Designing a minibinder for a halobacterial output domain

The target, a halobacterial output domain-containing protein, is rich in acidic and hydroxyl-bearing residues, groups that water solvates well. A binder must repay the cost of displacing that water with complementary shape and suitable polar partners.

Target sequence: MDQFCSIPANPEITESLSPIEFDGETDSFQATYDNTRDSTSLAIVSVVATALDRAPRSLTPLQSVIETDALDKLATESATGFGTCDNISFEYEGFTITVTSEDVIEANPIEGA

Starting design, a minibinder of 65 residues: SSYEEEMRAFIRRYAKAAAKRRGIPEKDYEEVIKELEEKMLKMDGDFNDVLFESFIVAKKFAKRQ

Each step makes one mutation in the template, the best design so far, and is judged against it. All structures and binding outcomes here come from prediction, and none has been measured.

Step 1. Arg13Lys, in the binder's first helix, leaves predicted binding about the same. The positive charge is conserved, and neither version settles into a reliable position on the target.

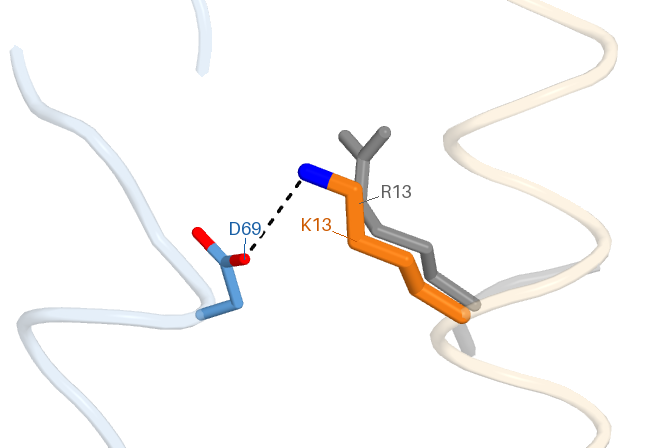
Arg13Lys and target Asp69, with the old side chain in gray, the new one in orange and the target residue in blue. The close-ups each come from a single predicted structure, whose polar contacts are dashed; only those that persist from model to model count as bonds in the text.

Step 2. Tyr14Thr is expected neither to help nor to hurt. Exchanging an aromatic ring on the first helix for a small, branched alcohol leaves the binding mode unresolved.

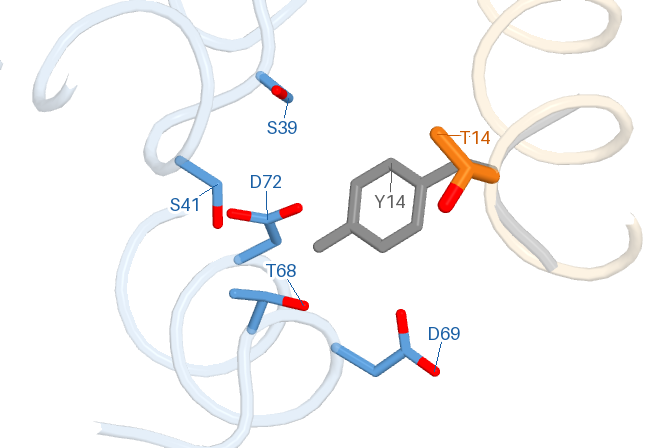
Tyr14Thr with target Ser39, Ser41, Thr68, Asp69 and Asp72.

Step 3. Further along that helix, Arg21Thr makes no appreciable difference to the prediction. A long cationic side chain is lost, but the binder's placement is uncertain with or without it.

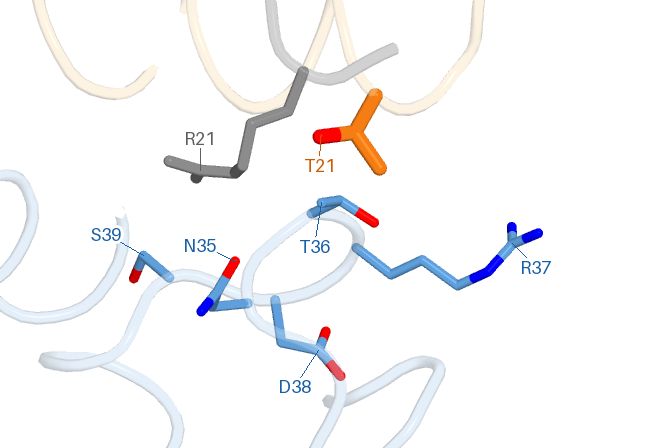
Arg21Thr with target Asn35 through Ser39.

Step 4. Phe10Met, also in the first helix, is predicted to destabilize the complex. A flexible thioether replaces a rigid ring, though neither design offers dependable contacts to explain the loss.

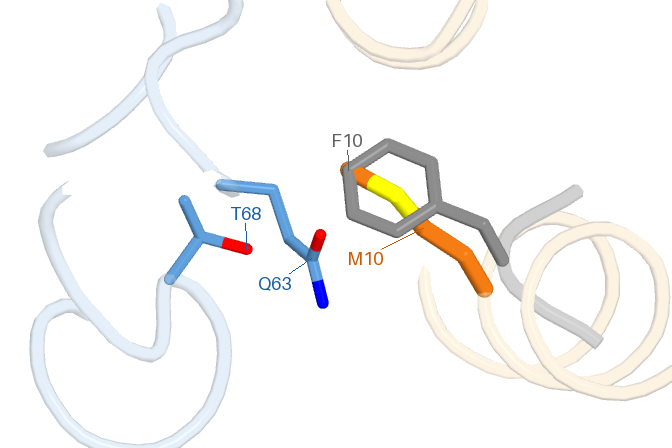
Phe10Met with target Gln63 and Thr68.

Step 5. In the third helix, Asn48Arg is expected to hurt. A compact amide gives way to a long, charged group, but both models are too uncertain to reveal a cause.

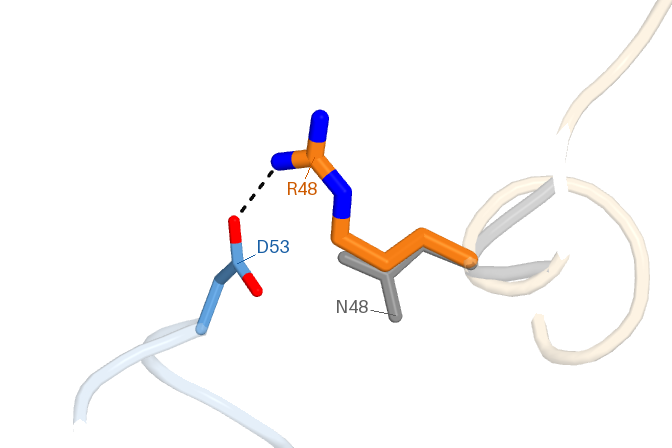
Asn48Arg with target Asp53, the old binder superimposed on the new pose.

Step 6. Phe52Tyr, in the third helix, is predicted to be neutral. The tyrosine rests against target Ile13 and Pro56, whereas the template cannot be placed reliably. These contacts bring no overall advantage, and the starting design remains the template.

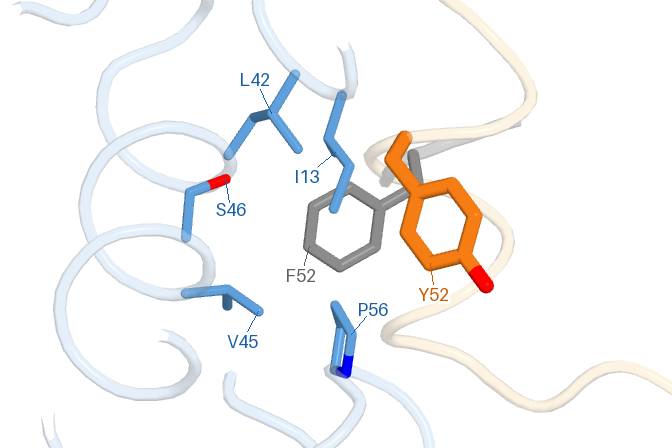
Phe52Tyr with target Ile13, Leu42, Val45, Ser46 and Pro56.

Step 7. Tyr14Asn is predicted to stabilize the complex and is carried forward. The binder now takes up a defined position, yet Asn14 makes no persistent contact with the target, so contacts do not explain the gain. Removing the ring seems insufficient by itself, since threonine does that without benefit.

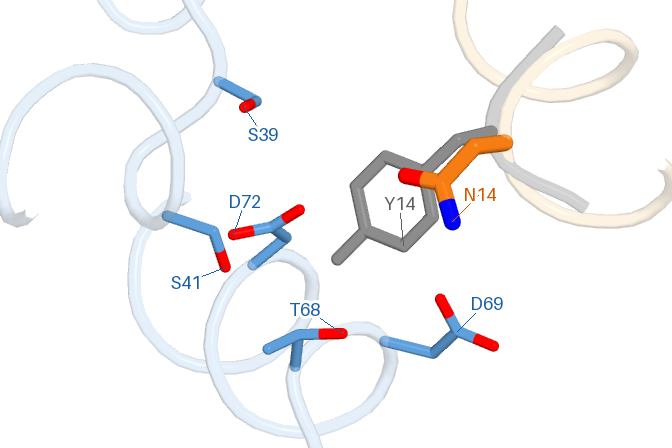
Tyr14Asn with target Ser39, Ser41, Thr68, Asp69 and Asp72.

Step 8. With Ile56Arg, in the third helix, modelled binding is essentially unchanged. Isoleucine only grazes target Glu12, while arginine donates a hydrogen bond to its backbone. The bond may merely offset the cost of ordering a flexible side chain.

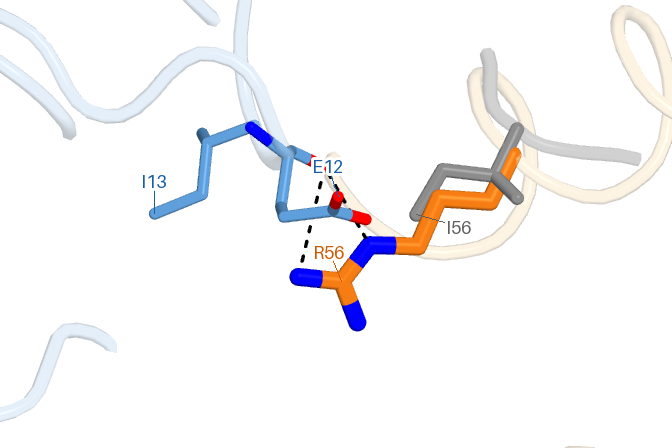
Ile56Arg with target Glu12 and Ile13.

Step 9. Arg21Asn is expected to hurt. Arginine lies along a target loop, touching Thr36, Arg37 and Ser39, whereas asparagine reaches only Arg37. Length probably matters now that the binder has a defined position, which it lacks when threonine is tolerated in step 3.

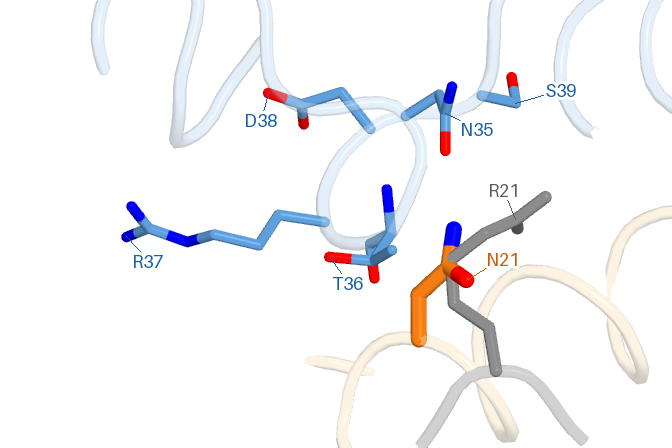
Arg21Asn with target Asn35 through Ser39.

Step 10. Asp46Asn, in the loop before the third helix, is expected to help and joins the template. Aspartate brushes target Arg57 and Pro61, while asparagine forms a hydrogen bond to the Arg57 backbone. The likely advantage is that an amide can donate to a carbonyl, as a carboxylate cannot. Nearby, binder Asn48 shifts its packing from target Val45 to Pro61.

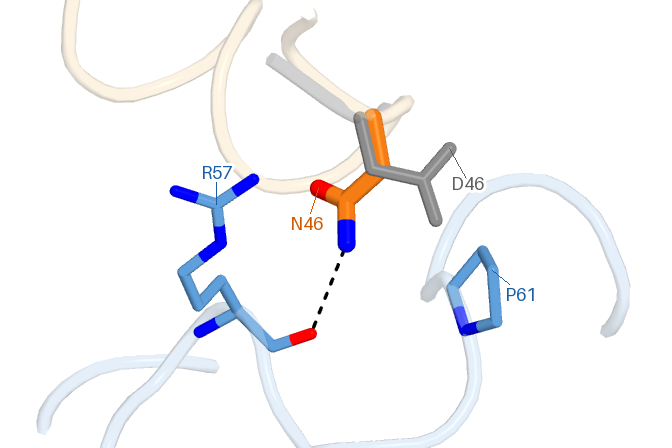
Asp46Asn with target Arg57 and Pro61.

Step 11. Leu51Lys, in the third helix, is predicted to destabilize the complex severely. Leucine sits against target Ser41. Lysine keeps that contact, adds Leu42 and Thr68, and forms salt bridges with Asp69 and Asp72. Despite further new contacts elsewhere, binder Glu6 and Phe47 lose hold of target Gln63, and binder Asn46 loses its backbone hydrogen bond. Accommodating the charge appears to rearrange the interface at a cost that the ion pairs cannot repay.

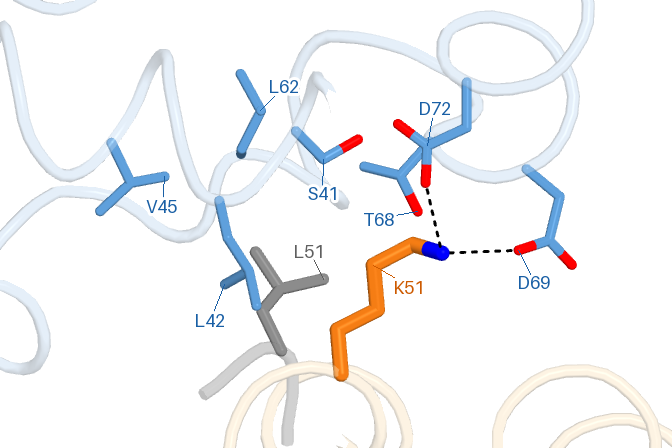
Leu51Lys with target residues including Ser41, Leu42, Thr68, Asp69 and Asp72.

Step 12. A less stable complex is predicted for Asn46Ser. Serine scarcely reaches target Arg57, and the hydrogen bond to its backbone disappears, presumably because the donor is too short. New contacts from binder Asn48 to target Val45 and Tyr92, and from binder Phe55 to target Ile13, do not compensate.

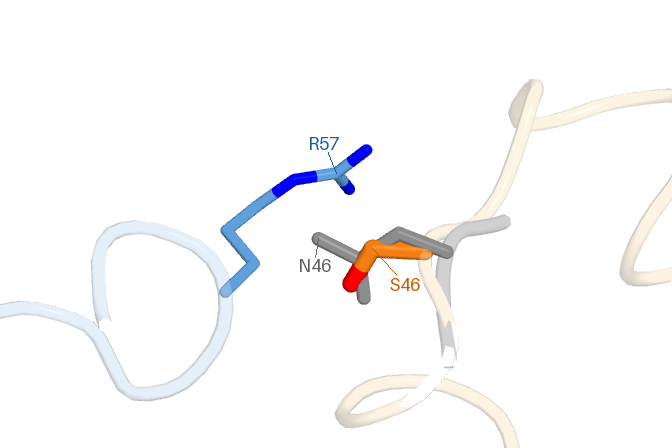
Asn46Ser with target Arg57.

Step 13. Leu51Gln is expected to hurt greatly. Glutamine leaves target Ser41 for Leu42 and Thr68, and binder Glu6, Asn46 and Asn48 lose hydrogen bonds to target Gln63, Arg57 and Thr60, respectively. Because a neutral amide disturbs the interface much as lysine does, the problem is probably the loss of leucine's nonpolar shape more than charge alone.

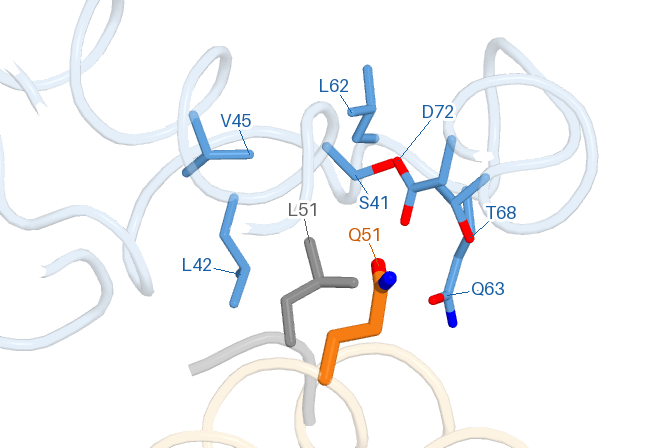
Leu51Gln with target residues including Ser41, Leu42, Gln63 and Thr68.

Step 14. The loop mutation Asp44Tyr has little effect on predicted stability. Both residues hydrogen-bond to target Arg57 through their own backbone, which plausibly explains why such different side chains are interchangeable.

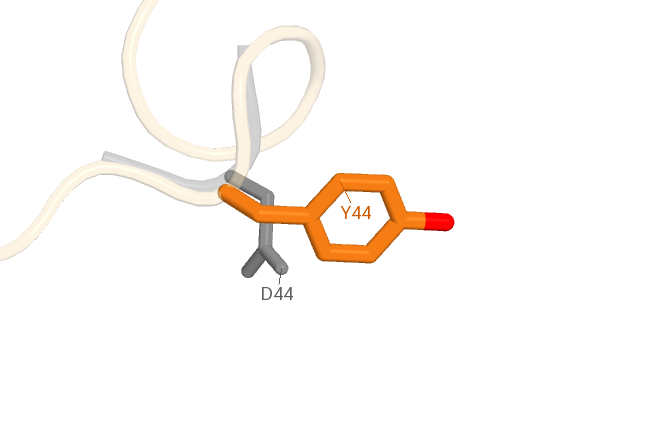
Asp44Tyr, with no target residue near enough to be drawn.

Step 15. Arg22Tyr, in the first helix, is predicted to destabilize the complex. Arginine forms a salt bridge with target Glu15, which tyrosine only skims. The lost charge pairing is the likely cause, although binder Arg21 also slips away from target Ser39.

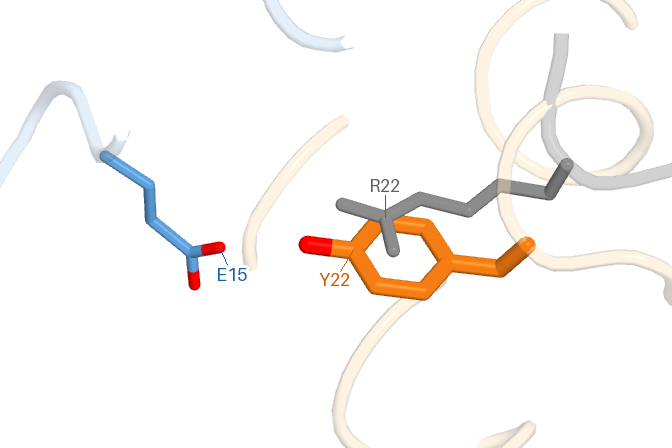
Arg22Tyr with target Glu15.

Step 16. Phe52Val is predicted to stabilize the complex greatly and enters the template. Valine retains the ring's contacts with target Ile13, Leu42 and Pro56, giving up Val45. Meanwhile, binder Phe55 gains packing against target Ile13 and Thr14, and binder Arg21 against target Asp38. A smaller hydrophobic group may let the surfaces seat more closely than phenylalanine or tyrosine allows.

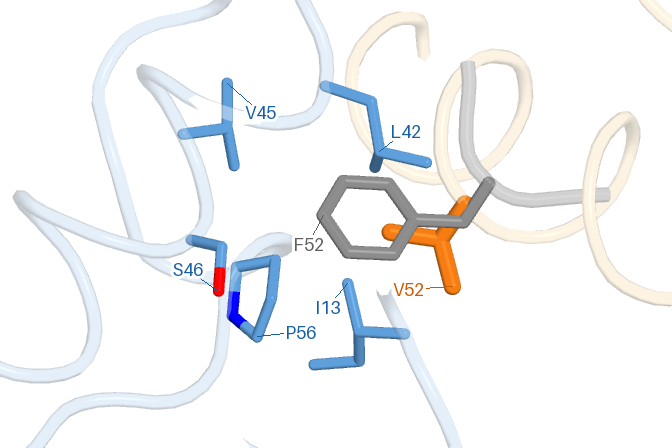
Phe52Val with target Ile13, Leu42, Val45, Ser46 and Pro56.

Step 17. Computed binding holds level with Lys59Arg, late in the third helix, so the template stands. Lysine has no lasting target partner, while arginine hydrogen-bonds to the backbone of target Pro11. At the rim of the interface, competition from water may leave such a bond worth little.

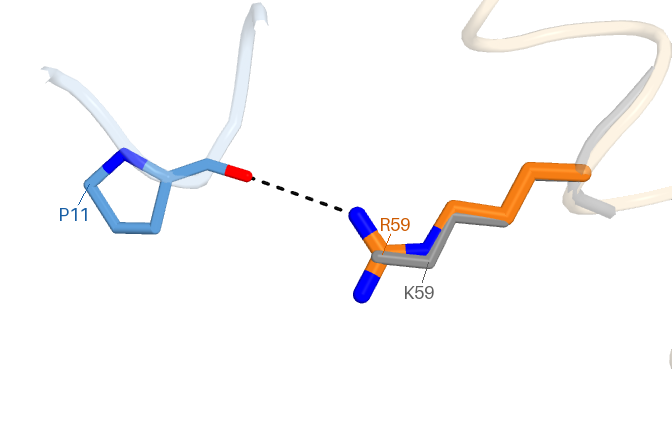
Lys59Arg with target Pro11.

The best design overall is Tyr14Asn+Asp46Asn+Phe52Val. It is predicted to bind far better than the starting design, and its interface is modelled with confidence.

Final sequence: SSYEEEMRAFIRRNAKAAAKRRGIPEKDYEEVIKELEEKMLKMDGNFNDVLVESFIVAKKFAKRQ

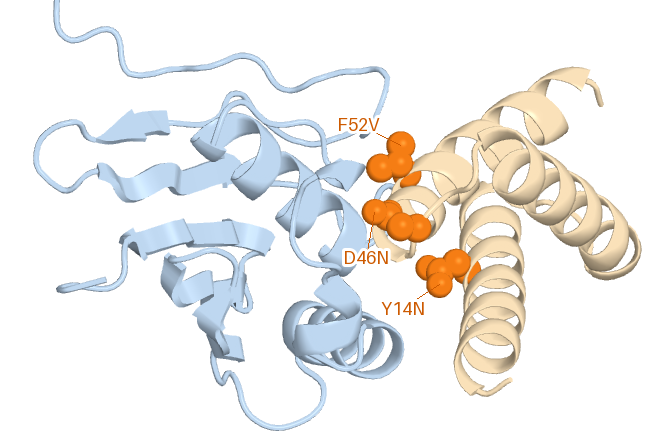
The final complex, with the target in pale blue, the binder in pale orange and the side chains of Tyr14Asn+Asp46Asn+Phe52Val as orange spheres.

The predictions favor a nonpolar center on the binder's third helix. Leu51 meets target Ser41 and Leu62, a compact valine at position 52 fits against target Ile13, Leu42 and Pro56, and Phe55 covers target Ile13 through Glu15 as well as Leu42. Beside this center, they favor amides that bond to the target's backbone: Asn46 engages target Arg57, and Asn48 engages target Pro56, Leu59, Thr60 and Leu62.

Complementary charges and further packing complete the modelled interface. Binder Arg13, Arg22 and Asp49 pair with target Asp69, Glu15 and Arg57, respectively, and the long binder Arg21 spans target Thr36 through Ser39. Binder Glu6, Phe10 and Phe47 gather around target Gln63. Asparagine is preferred at binder position 14, for reasons the contacts leave open.

On the binder, the predictions argue most strongly against polar residues at position 51 and aromatic bulk at 52. They also disfavor serine or aspartate at 46, asparagine at 21 and tyrosine at 22, and, on the evidence of uncertain structures, methionine at 10 and arginine at 48. Extra hydrogen bonds from positions 56 and 59 are expected to add little compared with a well-fitted nonpolar center that keeps the neighboring hydrogen bonds intact.